A binder for this site on a translation initiation inhibitor from Alphaproteobacteria faces a mixed chemical problem. Helices and loops place charged, polar and nonpolar side chains close together, and one binding surface has to accommodate them all. The binder here is a nanobody of 115 residues. All structures are modelled, so every effect on binding is a prediction, not a measurement.

Target sequence: MTRTVITPPEFAGWLNQAKVPLSLVVKHGNTVYVSGIPPVIPNSNELRTDSIAGQVTQVLDNIALCLEAAGSDLSKVLKCTIFAVNAAHFAAINEVYRTYFPTDPPARTFCTVASWPAPFDVEIECIAAC

Starting nanobody: QVQLQESGGGLVQAGGSLRLSCAASGSISDTYLWTWYRQAPGKQREWVATMTSSGVTYYASSVEGRFTLSRDNAKNTVYLQMNSLKPEDTAVYYCNLLHNYKKYWGQGTQVTVSS

In silico complex, binder last:
């Protein structure tokens, strides 16, 4: 079974500018892998960096767009990994995050990191069925 | 299934106040997220403020201290109180509701702040 690389059109310009060696969405069989995605504003090169709640909202909306491009959706997410620059964000991240997974939330890791090469505070990757 | 109706926009002088309302029709579960966005001419839509279903509020730094979210759960309505308005606040304001894996958008209400 051959894996398929999917570039959602809303992020194509941003990915081309970033020149990072990654595929945003990879599909193989019945499984979708979404790369860790920052709070990039769709159809732009801009990042939402203001409030952690705004950033988490944007990241999860971006994940939803990526899943849709692969024939999946948030209700089919199996695993999320949340990366944040500060554990103090944990409660605020959860307040927003729980709304995106209203029933039977996916398996999850929460982890802190020191920094990224750009000024955002949260990034999320996921694995989903399709 | 859920429809959102914004109201309360208008023309106001700098330093003035407006209160925006967003009313939802239809059934809303106990797990939802209210968000206000705004879009100035020629600019990207930007996040303004969010209220979680537990009532916790978050604000963009450009509006914190000036804008306040509140809600009336009996009316399925969220309010954005905008005080100390600046010309930079001029935009179309959009209400957004996340409910049951879906985002719903209102049609927008114009806010114009003259100097």
């Amino acid at each position: 079974m051959t894996r398929t690389v999917i570039t959602p059109p809303e992020f194509a310009g941003w990915l081309n500018q970033a020149k990072v060696p990654l595929s945003l969405v990879v599909k193989h069989g019945n499984t979708v892998y979404v790369s860790g995605i920052p709070p990039v504003i769709p159809n732009s090169n801009e990042l939402r960096t203001d409030s952690i709640a705004g950033q988490v909202t944007q990241v999860l909306d971006n994940i939803a767009l990526c899943l849709e491009a692969a024939g999946s959706d948030l209700s089919k997410v199996l695993k999320c990994t949340i990366f944040a620059v500060n554990a103090a964000h944990f409660a605020a991240i959860n307040e927003v995050y729980r709304t995106y997974f209203p029933t039977d939330p996916p398996a999850r890791t929460f982890c802190t990191v020191a920094s990224w090469p750009a000024p955002f505070d949260v990034e999320i990757e996921c694995i989903a069925a399709c | 299934q859920v429809q959102l109706q914004e109201s309360g926009g208008g023309l106001v002088q700098a330093g003035g106040s407006l209160r925006l309302s967003c009313a939802a029709s239809g059934s809303i579960s106990d797990t939802y997220l209210w968000t206000w966005y705004r879009q100035a001419p020629g600019k990207q839509r930007e996040w303004v403020a969010t209220m979680t279903s537990s009532g916790v509020t978050y604000y963009a730094s450009s509006v914190e201290g000036r804008f306040t979210l509140s809600r009336d759960n009996a009316k399925n309505t969220v309010y954005l109180q905008m005080n100390s308005l600046k010309p930079e606040d001029t935009a179309v304001y959009y209400c957004n509701l996340l409910h049951n894996y879906k985002k719903y958008w209102g049609q927008g209400t114009q806010v114009t702040v003259s100097s």

Numbering runs sequentially along each chain, without an antibody numbering scheme. Each round makes one or more swaps in the nanobody and compares the result with the parent sequence, the best design up to that point.

## Round 1: position 52

Is the effect of T52→D on affinity enhancing, neutral or detrimental?

Prediction: Strongly detrimental. In the parent, T52 of CDR2 packs against the target's helical E95 and hydrogen-bonds to it. With aspartate, the model finds no reliable binding arrangement. Replacing a hydrogen-bond donor with a negative charge probably repels the glutamate. T52 stays.

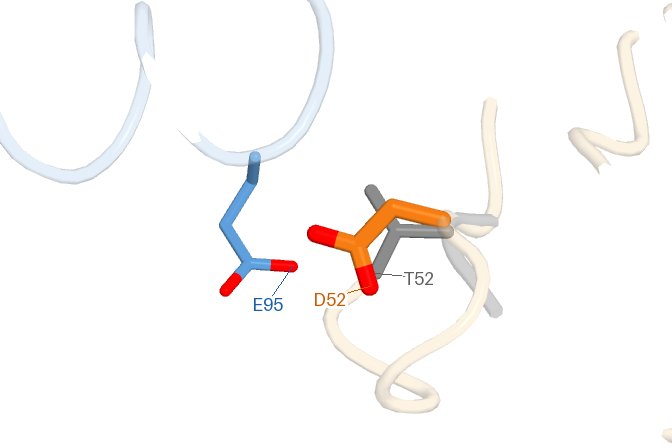
T52→D is overlaid on the parent's pose near target E95, with the old side chain gray, the new one orange and target residues blue. Only one of the repeated predictions is pictured each time, with dashes for its possible hydrogen bonds; only those that persist from model to model count as bonds in the text.

## Round 2: CDR2 and CDR3

Should you worry about binding after S54→T, V56→I, Y58→F and L98→V?

Prediction: Yes, binding worsens sharply. In the parent, S54 hydrogen-bonds to target E95, which V56 only grazes. Y58 rests on target A53 and A92, and L98 on target T99 and Y100. Each swap looks conservative, yet together they leave the docking uncertain. None can be singled out, and none is kept.

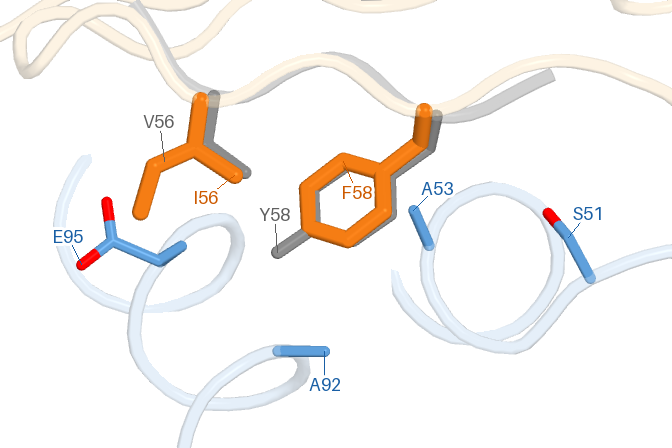
Y58→F and V56→I appear with target S51, A53, A92 and E95.

## Round 3: position 101

How would you describe the impact of Y101→V on binding?

Prediction: Very negative, most likely. Y101 in CDR3 lies against the target's loop residues L74, S75 and P102. The valine variant has no dependable pose, perhaps because a short, branched side chain cannot cover the same surface as a ring. The parent stands.

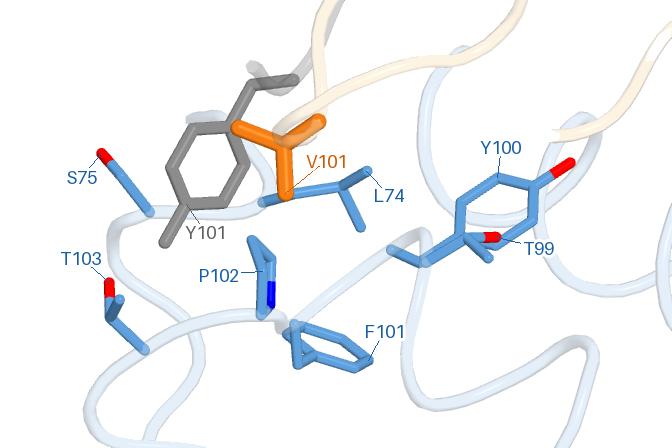
Y101→V is shown among target residues including L74, S75 and P102.

## Round 4: position 58

Does Y58→K affect how the nanobody binds?

Prediction: It seems to: binding weakens greatly. Y58 in CDR2 covers the target's helical A53 and A92, whose small methyl groups suit a flat ring. Lysine offers a flexible chain and a charge instead, a plausible reason why no convincing complex emerges. Tyrosine remains.

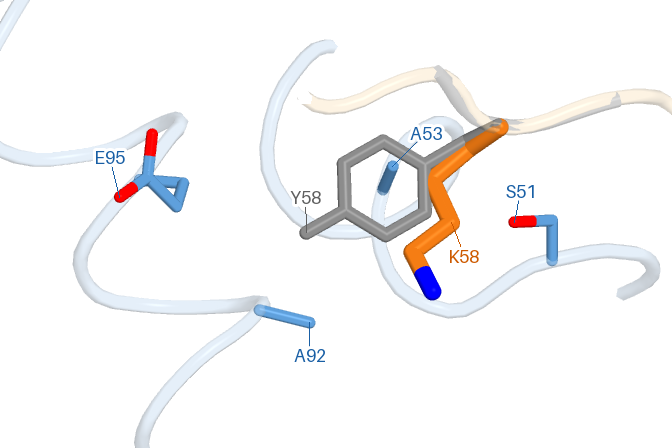
Y58→K is overlaid on the parent's pose beside target A53, A92 and E95.

## Round 5: position 101

Should Y101→G be included in affinity maturation?

Prediction: No; it seems to undermine binding badly. Glycine removes the side chain that meets target L74, S75 and P102, and it can also loosen CDR3. The model again fails to place the nanobody reliably, which, alongside valine, suggests that this packing matters.

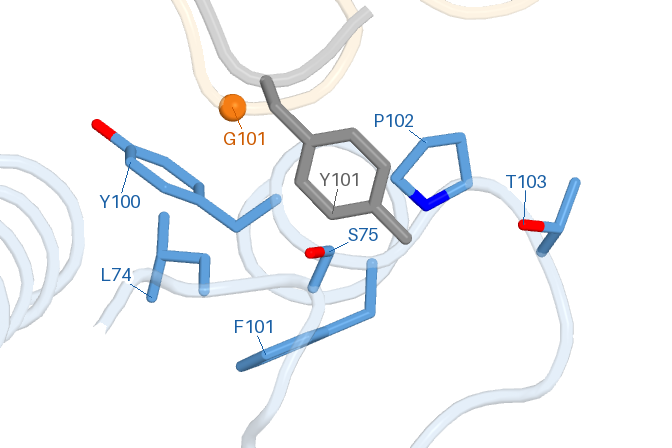
Y101→G is overlaid on the parent's pose near target L74, S75 and P102.

## Round 6: CDR2 and CDR3

Would you expect S54→L, V56→Q, Y59→E and Y101→W to destabilise the complex?

Prediction: Yes, it is likely much less stable, with no trustworthy pose. Leucine cannot make the hydrogen bond from S54 to target E95, and tryptophan alters the ring lying on target L74, S75 and P102. The parent's V56 and Y59 only brush target E95 and S51, respectively. The cause is unresolved, and the whole set is dropped.

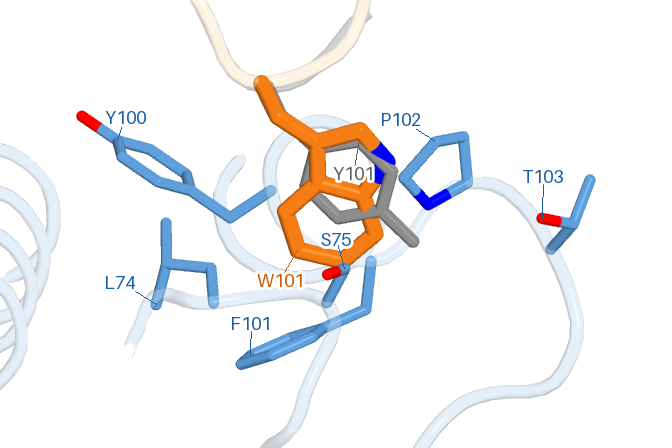
Y101→W is shown with target L74, S75, P102 and their neighbours.

## Round 7: position 32

Would you classify Y32→R as enhancing, neutral or detrimental for affinity?

Prediction: Enhancing. Tyrosine and arginine at this CDR1 position both make only glancing contact with target T99, so their contacts do not explain the gain. R32 joins the parent sequence.

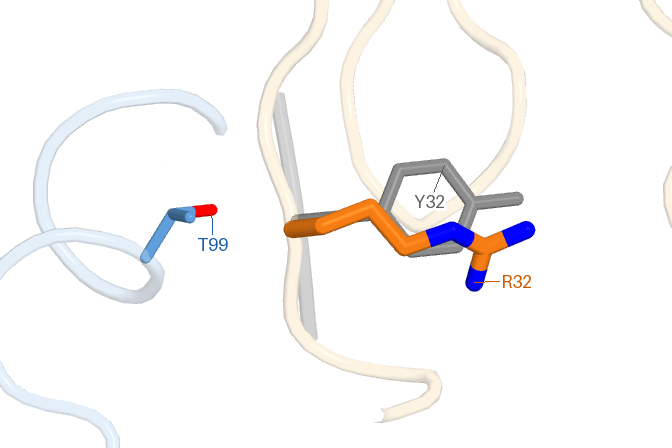
Y32→R is shown beside target T99.

## Round 8: all three CDRs

Are R32→I, Y58→S, L98→R and Y101→H a concern for binding?

Prediction: Yes, binding is far poorer and the pose unreliable. R32 is peripheral, but serine removes the ring over target A53 and A92, and arginine brings charge to where L98 packs against target T99 and Y100. Histidine shortens Y101, which in this parent also hydrogen-bonds to target T103. Any of these could contribute, and the parent is unchanged.

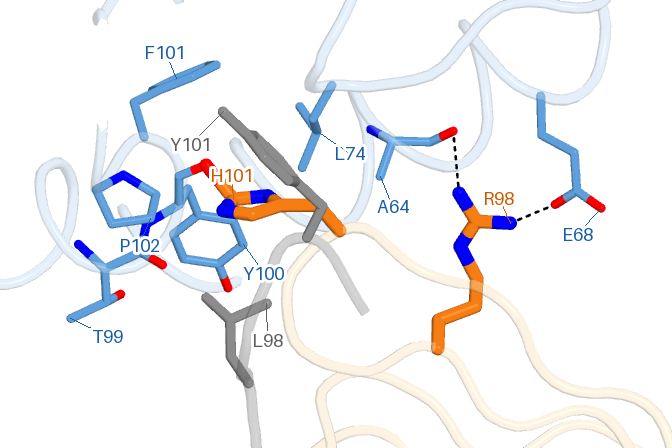
Y101→H and L98→R appear with target residues including L74, T99, Y100 and P102.

## Round 9: positions 31 and 54

What impact would T31→K and S54→R have on binding?

Prediction: Positive, most likely. T31 in CDR1 packs on target T99 and P102; lysine gives up the T99 contact, keeps P102 and hydrogen-bonds to its backbone. In CDR2, the hydrogen bond from S54 to target E95 becomes a salt bridge from R54, which also lies against the like-charged target R98. Nearby, the nanobody's S53 gains a hydrogen bond to target T99, while V56 and Y58 settle onto E95.

Pairing with the glutamate may outweigh repulsion from R98, although the two swaps cannot be credited separately. Both carry forward.

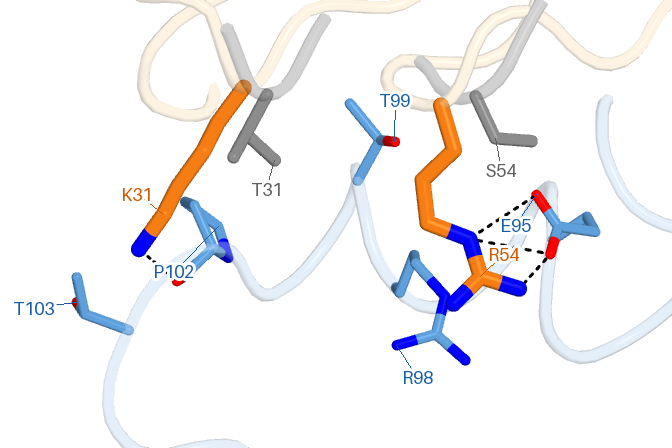
T31→K and S54→R are shown with target E95, R98, T99, P102 and T103.

## Round 10: all three CDRs

Do R32→Y, L33→M, V56→I and H99→Q change how the nanobody binds?

Prediction: They seem to: binding improves. L33 in CDR1 packs against target V96 and T99, and the longer, flexible methionine also reaches target Y100. I56 preserves valine's packing on target E95. The restored Y32 still only skims target T99, and neither H99 nor Q99 contacts the target steadily. Elsewhere, framework Q44 meets target I41 and R54 packs against E95, while S53 loses its hydrogen bond to T99.

Fuller nonpolar packing by M33 is a reasonable explanation, but it is not tested alone. All four swaps enter the parent sequence.

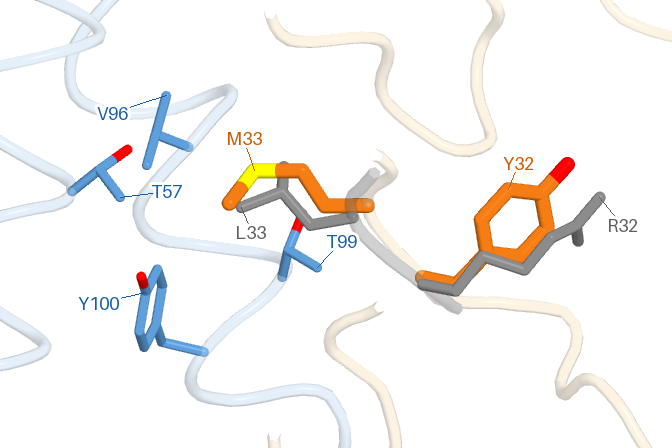
L33→M and R32→Y appear with target T57, V96, T99 and Y100.

## Round 11: position 98

Does L98→F belong in affinity maturation?

Prediction: It is optional; binding seems about the same. Leucine and phenylalanine at this CDR3 position both pack against target T99 and Y100. The patch apparently accepts either large nonpolar side chain, and the ring finds no new partner. The parent keeps L98.

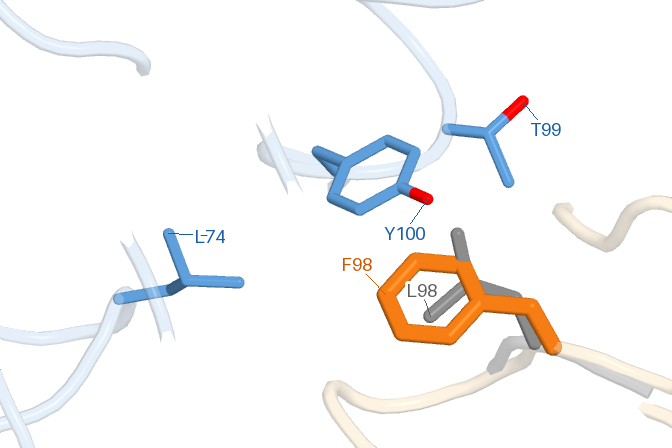
L98→F is shown with target L74, T99 and Y100.

## Round 12: position 101

Would you expect Y101→W on its own to destabilise the complex?

Prediction: Yes, probably severely. Y101 combines packing on target L74, S75 and P102 with a hydrogen bond to the backbone of target T103. Tryptophan is bulkier and lacks the hydroxyl, and its variant has no credible pose. Since smaller residues also fare poorly, tyrosine's particular shape and polarity seem to matter. It stays.

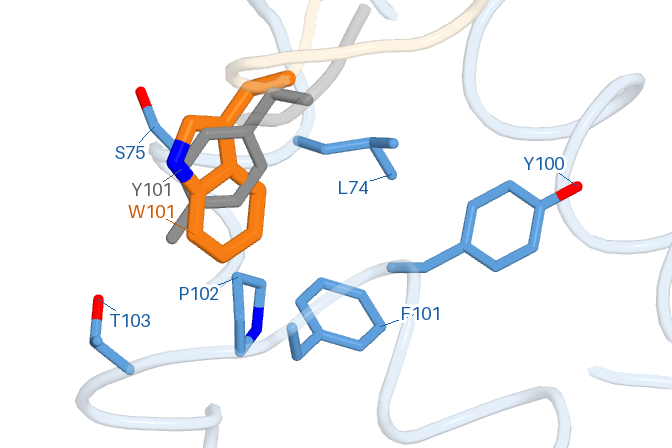
Y101→W is shown near target L74, S75, P102 and T103.

## Round 13: CDR2 and CDR3

Taken together, are Y59→L, L98→I, N100→D and Y101→K enhancing, neutral or detrimental?

Prediction: Highly detrimental, with no settled binding mode. The parent's Y59 and N100 hardly touch target S51 and P102, respectively. Isoleucine reshapes the side chain facing target T99 and Y100, and lysine removes the ring against target L74, S75 and P102. Earlier rounds make losing Y101 the leading suspect, without proving it. Nothing is retained.

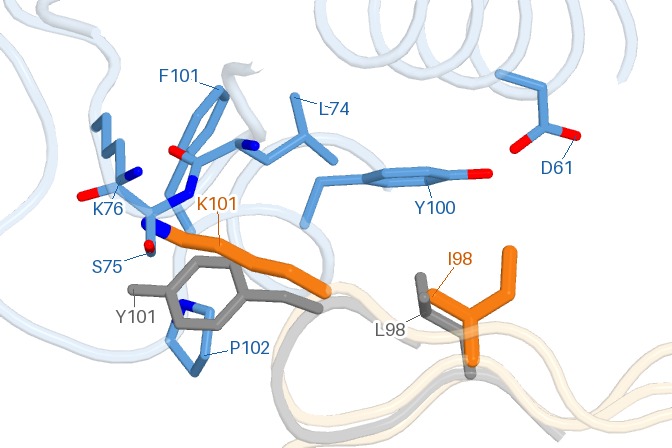
Y101→K and L98→I are overlaid on the parent's pose near target L74, S75, Y100 and P102.

## Round 14: all three CDRs

Is there reason to worry about binding with M33→K, R54→S, I56→T and Q99→N?

Prediction: Yes, binding deteriorates greatly and the docking becomes uncertain. Lysine puts a charge where M33 packs on target V96, T99 and Y100. Serine gives up R54's salt bridge to target E95, and threonine shrinks I56 beside it. Q99 has no steady contact to lose. Earlier parents tolerate S54, so the missing salt bridge may not be the whole explanation. The parent holds.

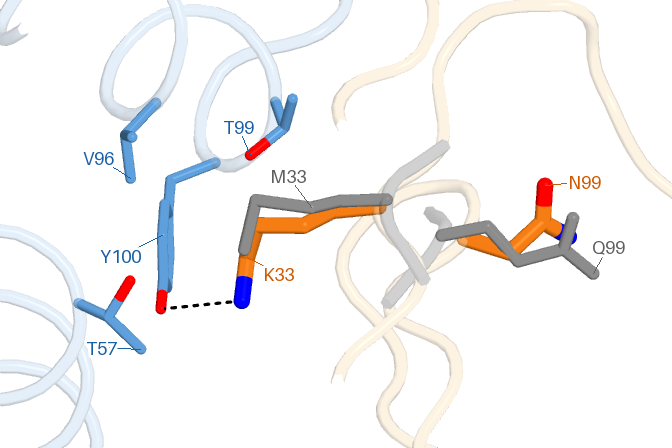
M33→K and Q99→N appear with target T57, V96, T99 and Y100.

## Round 15: positions 33 and 54

How would you rate the impact of M33→W and R54→E on binding?

Prediction: Strongly negative, most likely, with no well-supported pose. Rigid tryptophan may crowd the space that M33 fills against target V96, T99 and Y100. Glutamate replaces R54's attraction to target E95 with likely repulsion, despite the positive R98 nearby. Either could be responsible, and neither is adopted.

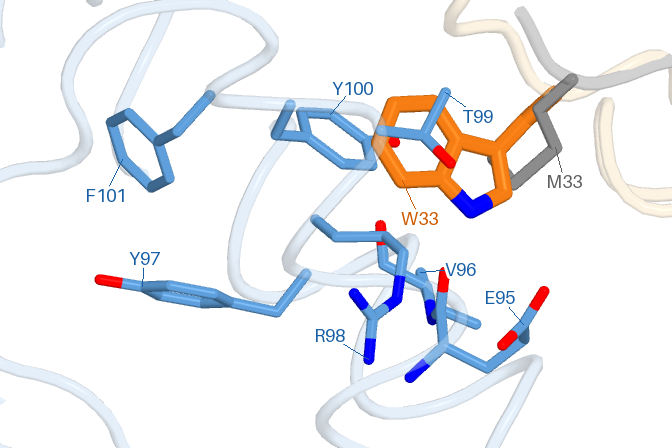
M33→W is overlaid on the parent's pose beside target residues including V96, T99 and Y100.

## Round 16: all three CDRs

Do Y32→I, R54→K, Y58→G and L98→V affect binding?

Prediction: They seem to: binding weakens drastically, and the model cannot place the nanobody with confidence. Y32 is marginal to the interface, and lysine preserves R54's charge. Glycine, however, strips away Y58's cover of target A53, A92 and E95, while valine shortens L98 opposite target T99 and Y100. Lost packing is a plausible cause, though no swap is isolated. The set is discarded.

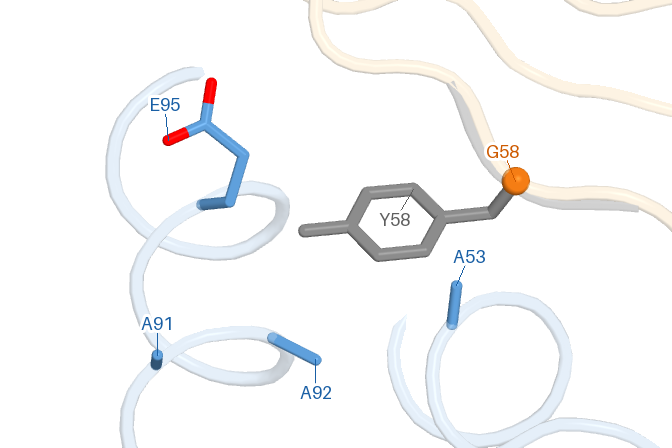
Y58→G is overlaid on the parent's pose with target A53, A91, A92 and E95.

## The resulting design

The best design overall comes from round 10 and is predicted to bind far better than the start, with a confidently modelled interface. It carries T31→K, L33→M, S54→R, V56→I and H99→Q, while position 32 is back to tyrosine.

Final nanobody: QVQLQESGGGLVQAGGSLRLSCAASGSISDKYMWTWYRQAPGKQREWVATMTSRGITYYASSVEGRFTLSRDNAKNTVYLQMNSLKPEDTAVYYCNLLQNYKKYWGQGTQVTVSS

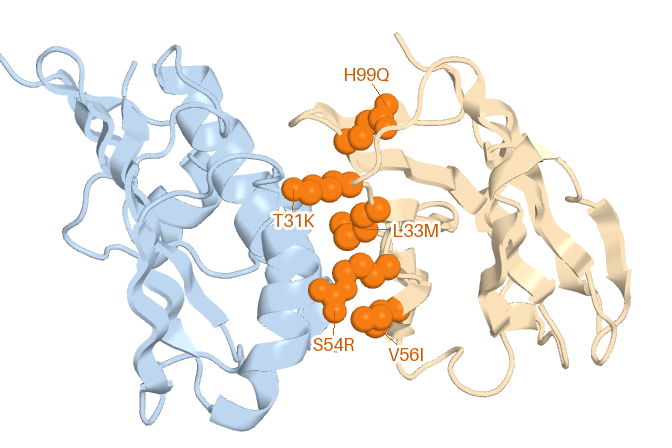
The final complex shows the target in pale blue and the nanobody in pale orange, with side chains that differ from the start as orange spheres.

## What this target wants

The predictions favor hydrogen-bond donors and positive charge around target E95, supplied by the nanobody's T52 and R54, with I56 packing alongside. They favor tyrosine at 58 over target A53 and A92, and especially at 101 against target L74, S75 and P102. Target V96, T99 and Y100 suit nonpolar partners: methionine at 33, and leucine or phenylalanine at 98. K31 adds a hydrogen bond to the backbone of target P102, though support for K31, M33, R54 and I56 comes only from combined swaps.

The modelled interface also rests on positions that are never varied. Framework W47 packs against target R48, S51, A53 and G54, R45 and S61 hydrogen-bond to target R48 and D50, respectively, and K103 in CDR3 forms a salt bridge with target D61.

The clearest things to avoid, according to the predictions, are aspartate at 52, lysine at 58, and either shrinking or enlarging Y101. Combined swaps add weaker warnings against an acid at 54, charge or great bulk at 33, and charged or beta-branched residues at 98.